# Fitting an antibody to the helices of a STAS domain

The surface this antibody covered was mostly helical, a patch of leucines and isoleucine bordered by polar and charged side chains. It belonged to a STAS domain protein from an unclassified Methanothrix, and the sequence shown may be just one domain of that protein.

Target: MDIRESILGDVTVISISGRIDLTSVGELEARLNKAIDVSSMIVIDLEETAYISSSGLRVLLAGLKRLGRQNGHMRLAAPQLMVRNVLEISGLCNLFSIQRNLKEALDSLQAVGKIS

Starting antibody Fv: VH: DVQLQESGPSLVKPSQTLSLTCSVTGDSVSNSAYSWIRKFPGNRLEYMGFVLSSGTTSYNPSLKSRISITRDTSKNQYYLDLNSVTTEDTATYYCANHHKMYWGQGTLVTVSA VL: DIVLTQSPATLSVTPGNSVSLSCRASQSEEALLHWYQQKSHESPRLLIKYDSELSSGIPSRFSGSGSGTDFTLSINSVETEDFGMYFCQQILTLPFTFGGGTKLEIK

Every structure and outcome described here came from a model's predictions, and none was measured. Antibody residues carry HC (heavy chain) or LC (light chain) and are numbered sequentially along each chain; residues without a prefix are the target's. Each trial was compared with the baseline, the best design up to that point.

## Trial 1: LC D51G/F96Y

LC D51G/F96Y scored far below the starting design. LC D51 in CDR-L2 had formed a salt bridge with R58, and LC F96 in CDR-L3 had rested against I89. Glycine removed the charge and tyrosine added a hydroxyl near a greasy side chain. Either could have hurt, but the variant could not be placed reliably on the target, so the cause stayed open.

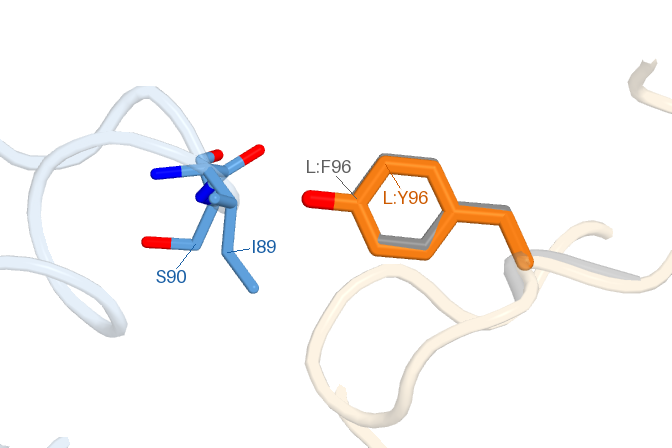
LC F96Y near I89 and S90, with the variant laid onto the earlier pose; in close-ups, old side chains are gray, new ones orange and target residues blue. Throughout, dashed lines are the polar contacts of just the one model drawn; the discussion ignores those that don't recur across predictions.

## Trial 2: HC S53A with LC L94F

HC S53A with LC L94F underperformed in silico. In CDR-H2, the alanine's backbone hydrogen-bonded to E88, which the serine had only grazed. In CDR-L3, however, the phenylalanine lost the leucine's hold on I89, and LC Y50 also slipped off L61. Lost packing may have outweighed the new bond.

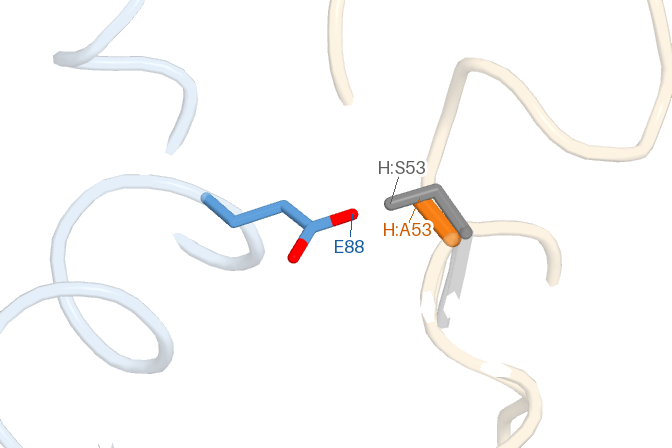
HC S53A beside E88, with the old binder laid onto the new pose.

## Trial 3: LC E53M/T93I

LC E53M/T93I outperformed the starting design in silico and became the baseline. The CDR-L2 glutamate had hardly reached K65 and L95, whereas methionine packed against both. Its flexible, nonpolar side chain plausibly suited the leucine and the lysine's hydrocarbon stem. LC 93 in CDR-L3 made no lasting contact either way, though neither swap was tested alone.

Elsewhere, the HC A33 backbone bonded to E88 and LC L92 met S90, while LC E29 let go of L22 and S55, and LC L94 left I89.

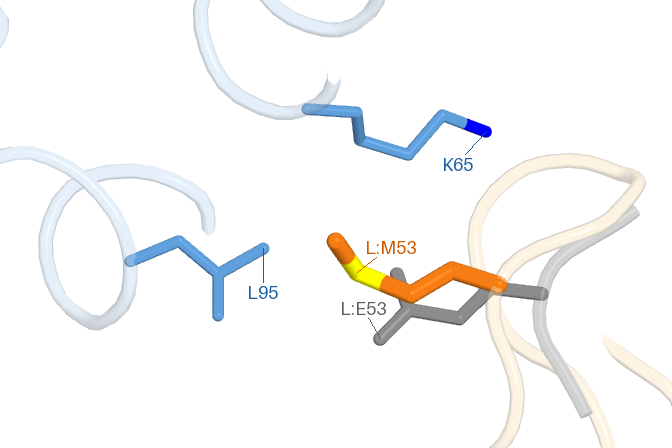
LC E53M with K65 and L95.

## Trial 4: HC S32T/Y34W

With HC S32T/Y34W, the modelled interaction got weaker. In CDR-H1, threonine brushed E88 just as serine had, and neither aromatic residue at HC 34 steadily touched the target. The contacts offered no explanation.

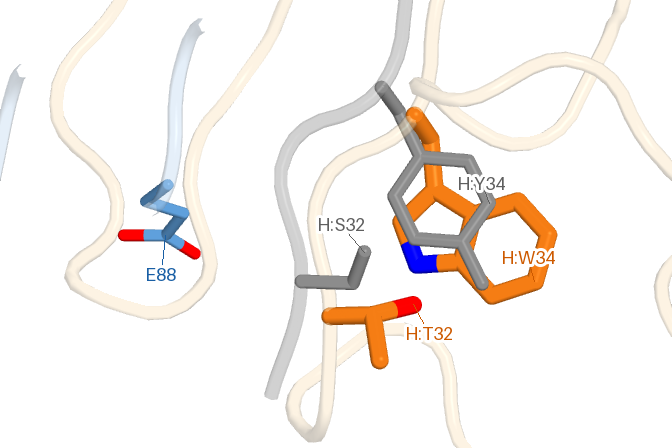
HC S32T/Y34W near E88.

## Trial 5: HC L52D

HC L52D scored below the baseline. The CDR-H2 leucine had lain against N85, E88 and I89; aspartate only skimmed the first two, and LC L92 lost S90. Trading a nonpolar surface for a negative charge beside E88 probably cost packing and added repulsion.

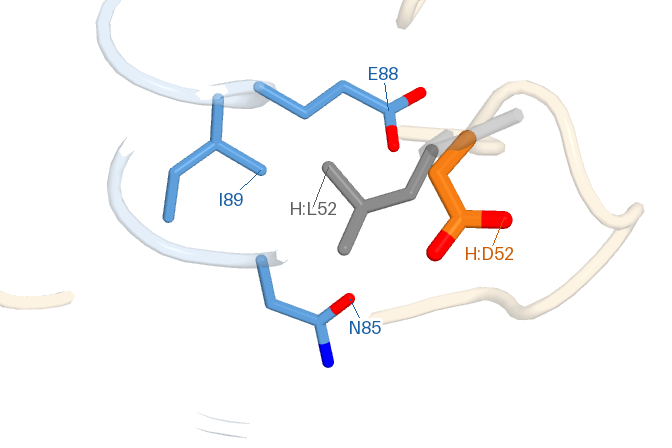
HC L52D with N85, E88 and I89.

## Trial 6: LC I91N

LC I91N underperformed in silico. The CDR-L3 isoleucine had packed against S90, and asparagine hydrogen-bonded to that residue's backbone instead. HC H99 gained contacts with E88 and C93, and the LC Y50 backbone bonded to K65. Meanwhile, the bonds from HC A33 to E88 and HC H99 to N94 disappeared, as did LC L92's contact with S90. A polar group apparently made a poor substitute for nonpolar packing here.

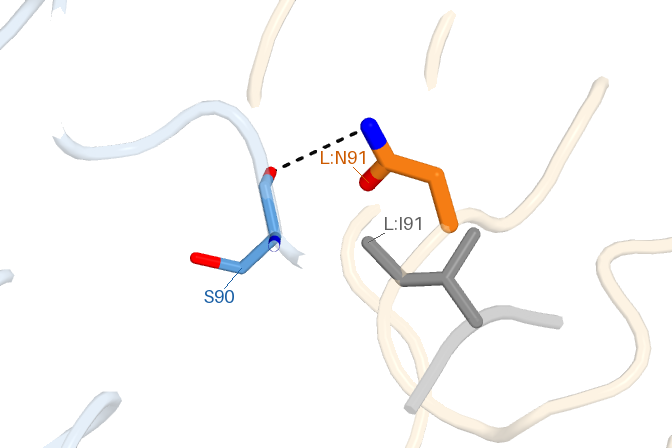
LC I91N beside S90.

## Trial 7: HC S53G

HC S53G weakened the modelled interaction. In the current baseline, this serine hydrogen-bonded to E88 through both backbone and hydroxyl. Glycine kept no stable contact, and the links from HC A33 to E88 and LC L32 to R58 went too. Removing the hydroxyl, and perhaps loosening the loop, seemed to leave E88 less well held.

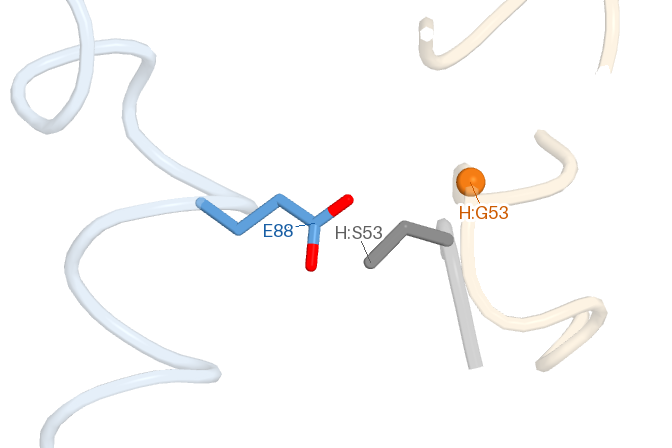
HC S53G beside E88.

## Trial 8: HC A33Y

HC A33Y scored below the baseline. The CDR-H1 alanine had nestled against E88 and bonded to it through its backbone. Tyrosine packed against I89 instead, and HC H98 lost its bond to the I89 backbone. The large ring probably crowded a spot better suited to a small residue.

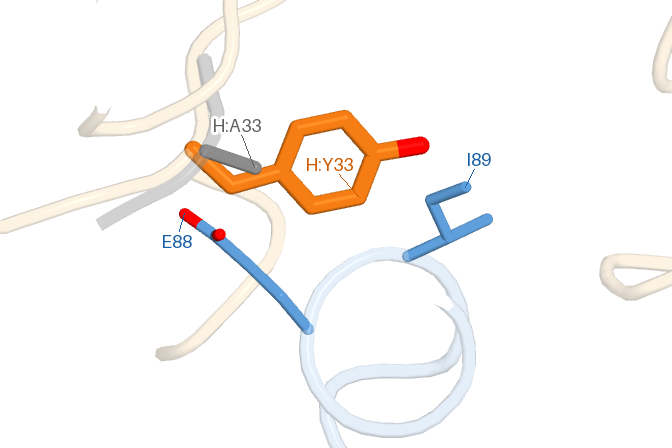
HC A33Y with E88 and I89.

## Trial 9: LC E29T/D51W

The modelled interaction weakened with LC E29T/D51W. In CDR-L1, the LC E29 backbone had bonded to R58, while threonine merely grazed S54. Tryptophan at LC 51 lay against R58 but could not form the salt bridge.

The neighbouring residues shifted as well. LC E30 and LC A31 exchanged their backbone bonds to S54 and R58 for packing contacts, and LC L32 left R58. Losing polar partners for the arginine was a likely cost, though the two swaps could not be separated.

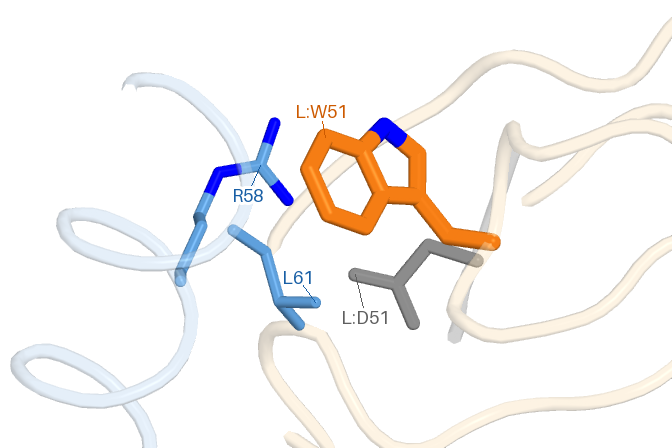
LC D51W with R58 and L61.

## Trial 10: LC E30I

LC E30I underperformed the baseline in silico. The CDR-L1 glutamate's backbone had bonded to S54, but isoleucine made only glancing contact with S54 and R58. HC H99 picked up G91, while HC A33 lost its E88 bond and both LC Y50 and LC L92 came off S90. Because the missing S54 bond involved the backbone, the branched side chain may have acted by shifting the loop.

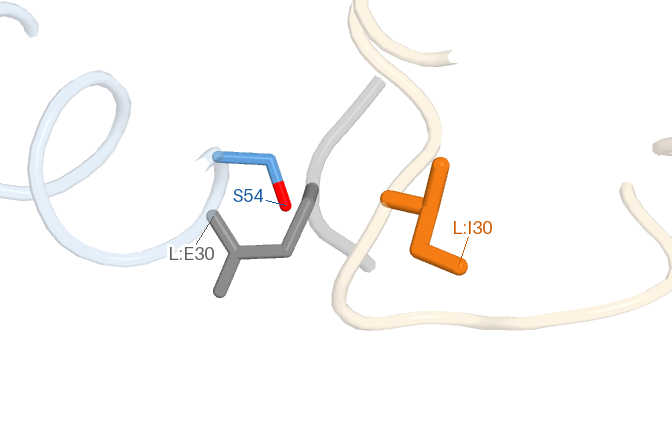
LC E30I near S54, with the old binder laid onto the new pose.

## Trial 11: HC H98V

HC H98V scored below the baseline. The CDR-H3 histidine had hydrogen-bonded to the I89 backbone. Valine, shorter and without a polar group, found no lasting contact, which suggested that this position needed both reach and a hydrogen-bonding tip.

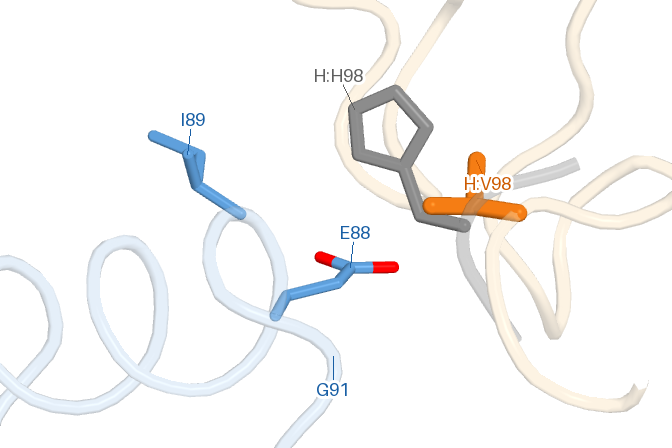
HC H98V near E88, I89 and G91.

## Trial 12: LC Y50F

Under LC Y50F, the modelled interaction got weaker. The CDR-L2 tyrosine had packed against L61, S90, L92 and L95 while bonding to the backbone of S90, G91 and L92. Phenylalanine kept the packing and added G91, but lost those bonds; HC A33's bond to E88 also went. Since the residues differ only by a hydroxyl, that group's fit with the target backbone very likely mattered.

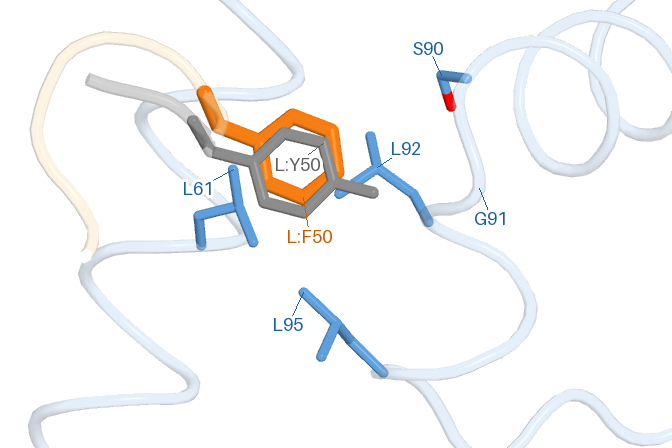
LC Y50F with L61, S90, G91, L92 and L95.

## Trial 13: HC M101K

HC M101K scored far below the baseline. The CDR-H3 methionine had only brushed S90 and G91, lysine made no consistent contact, and LC L92 lost S90. Such small changes did not explain so large a drop. One possibility was that the charge disturbed the loop's own packing.

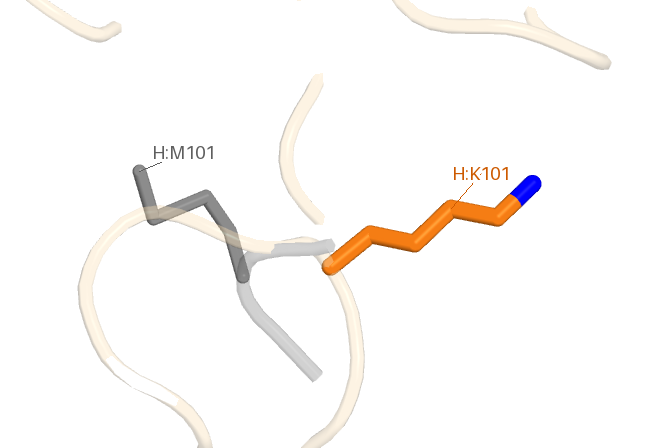
HC M101K, with the old binder laid onto the new pose and no target residue close enough to draw.

## Trial 14: LC F96L

LC F96L outperformed the baseline in silico and was carried forward. Leucine packed against I89 just as phenylalanine had, and LC L92 lost its contact with S90. The smaller aliphatic side chain may have fitted I89 more comfortably, but the contacts alone did not account for the gain.

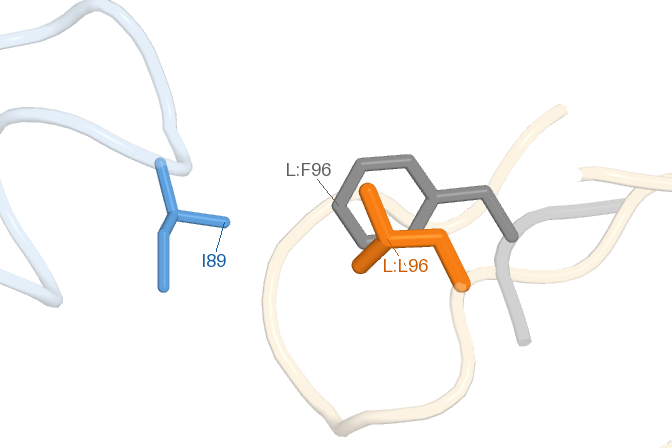
LC F96L beside I89.

## Trial 15: LC I91M

LC I91M scored about level with the baseline and was not kept. Methionine packed against S90 as isoleucine had, and LC L32 gained a contact with L57. Together with the asparagine result, this suggested that nonpolar character mattered more here than exact shape.

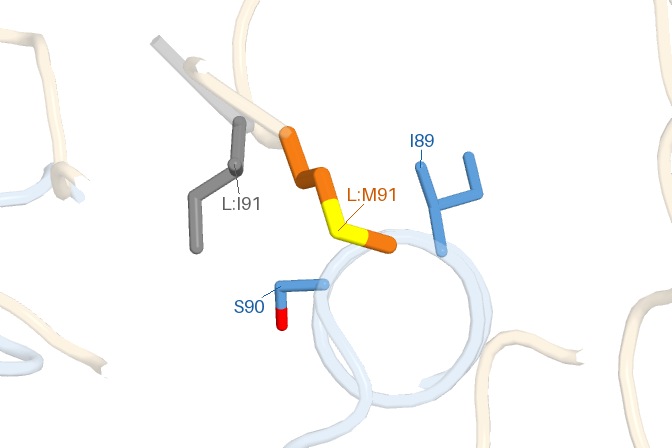
LC I91M with I89 and S90.

## The final design

The best design carried LC E53M/T93I/F96L and an unchanged heavy chain. It scored far above the start, although its predicted interface was only moderately confident.

Final Fv: VH: DVQLQESGPSLVKPSQTLSLTCSVTGDSVSNSAYSWIRKFPGNRLEYMGFVLSSGTTSYNPSLKSRISITRDTSKNQYYLDLNSVTTEDTATYYCANHHKMYWGQGTLVTVSA VL: DIVLTQSPATLSVTPGNSVSLSCRASQSEEALLHWYQQKSHESPRLLIKYDSMLSSGIPSRFSGSGSGTDFTLSINSVETEDFGMYFCQQILILPLTFGGGTKLEIK

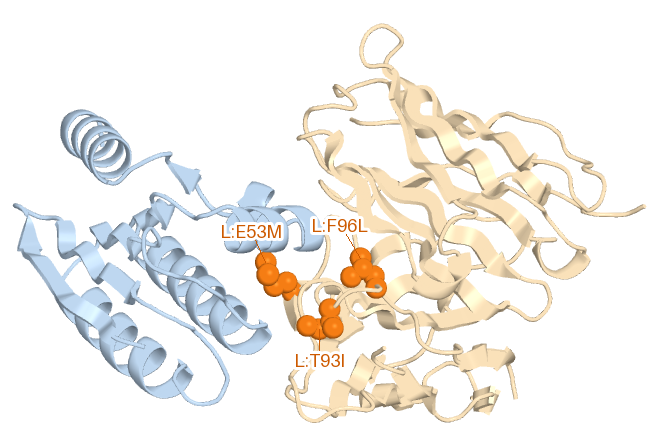
The final complex, with the target pale blue, the binder pale orange and side chains that differ from the start as orange spheres.

## What this target wants

The predictions favored a binder built around the target's E88 to L95 stretch. Its backbone was best met by hydrogen-bonding side chains, tyrosine at LC 50 and histidine at HC 98. E88 suited a small alanine at HC 33, serine at HC 53 and leucine at HC 52. Nonpolar residues completed the patch: leucine at LC 96 against I89, isoleucine or methionine at LC 91 against S90 and, tentatively, methionine at LC 53 against L95.

Around S54 and R58, the models favored keeping the CDR-L1 backbone bonds and the LC D51 salt bridge, though that aspartate was never swapped alone. They argued against an acid at HC 52, a large ring at HC 33, isoleucine at LC 30, asparagine at LC 91, stripping the polar groups from LC 50, HC 53 or HC 98, and especially lysine at HC 101.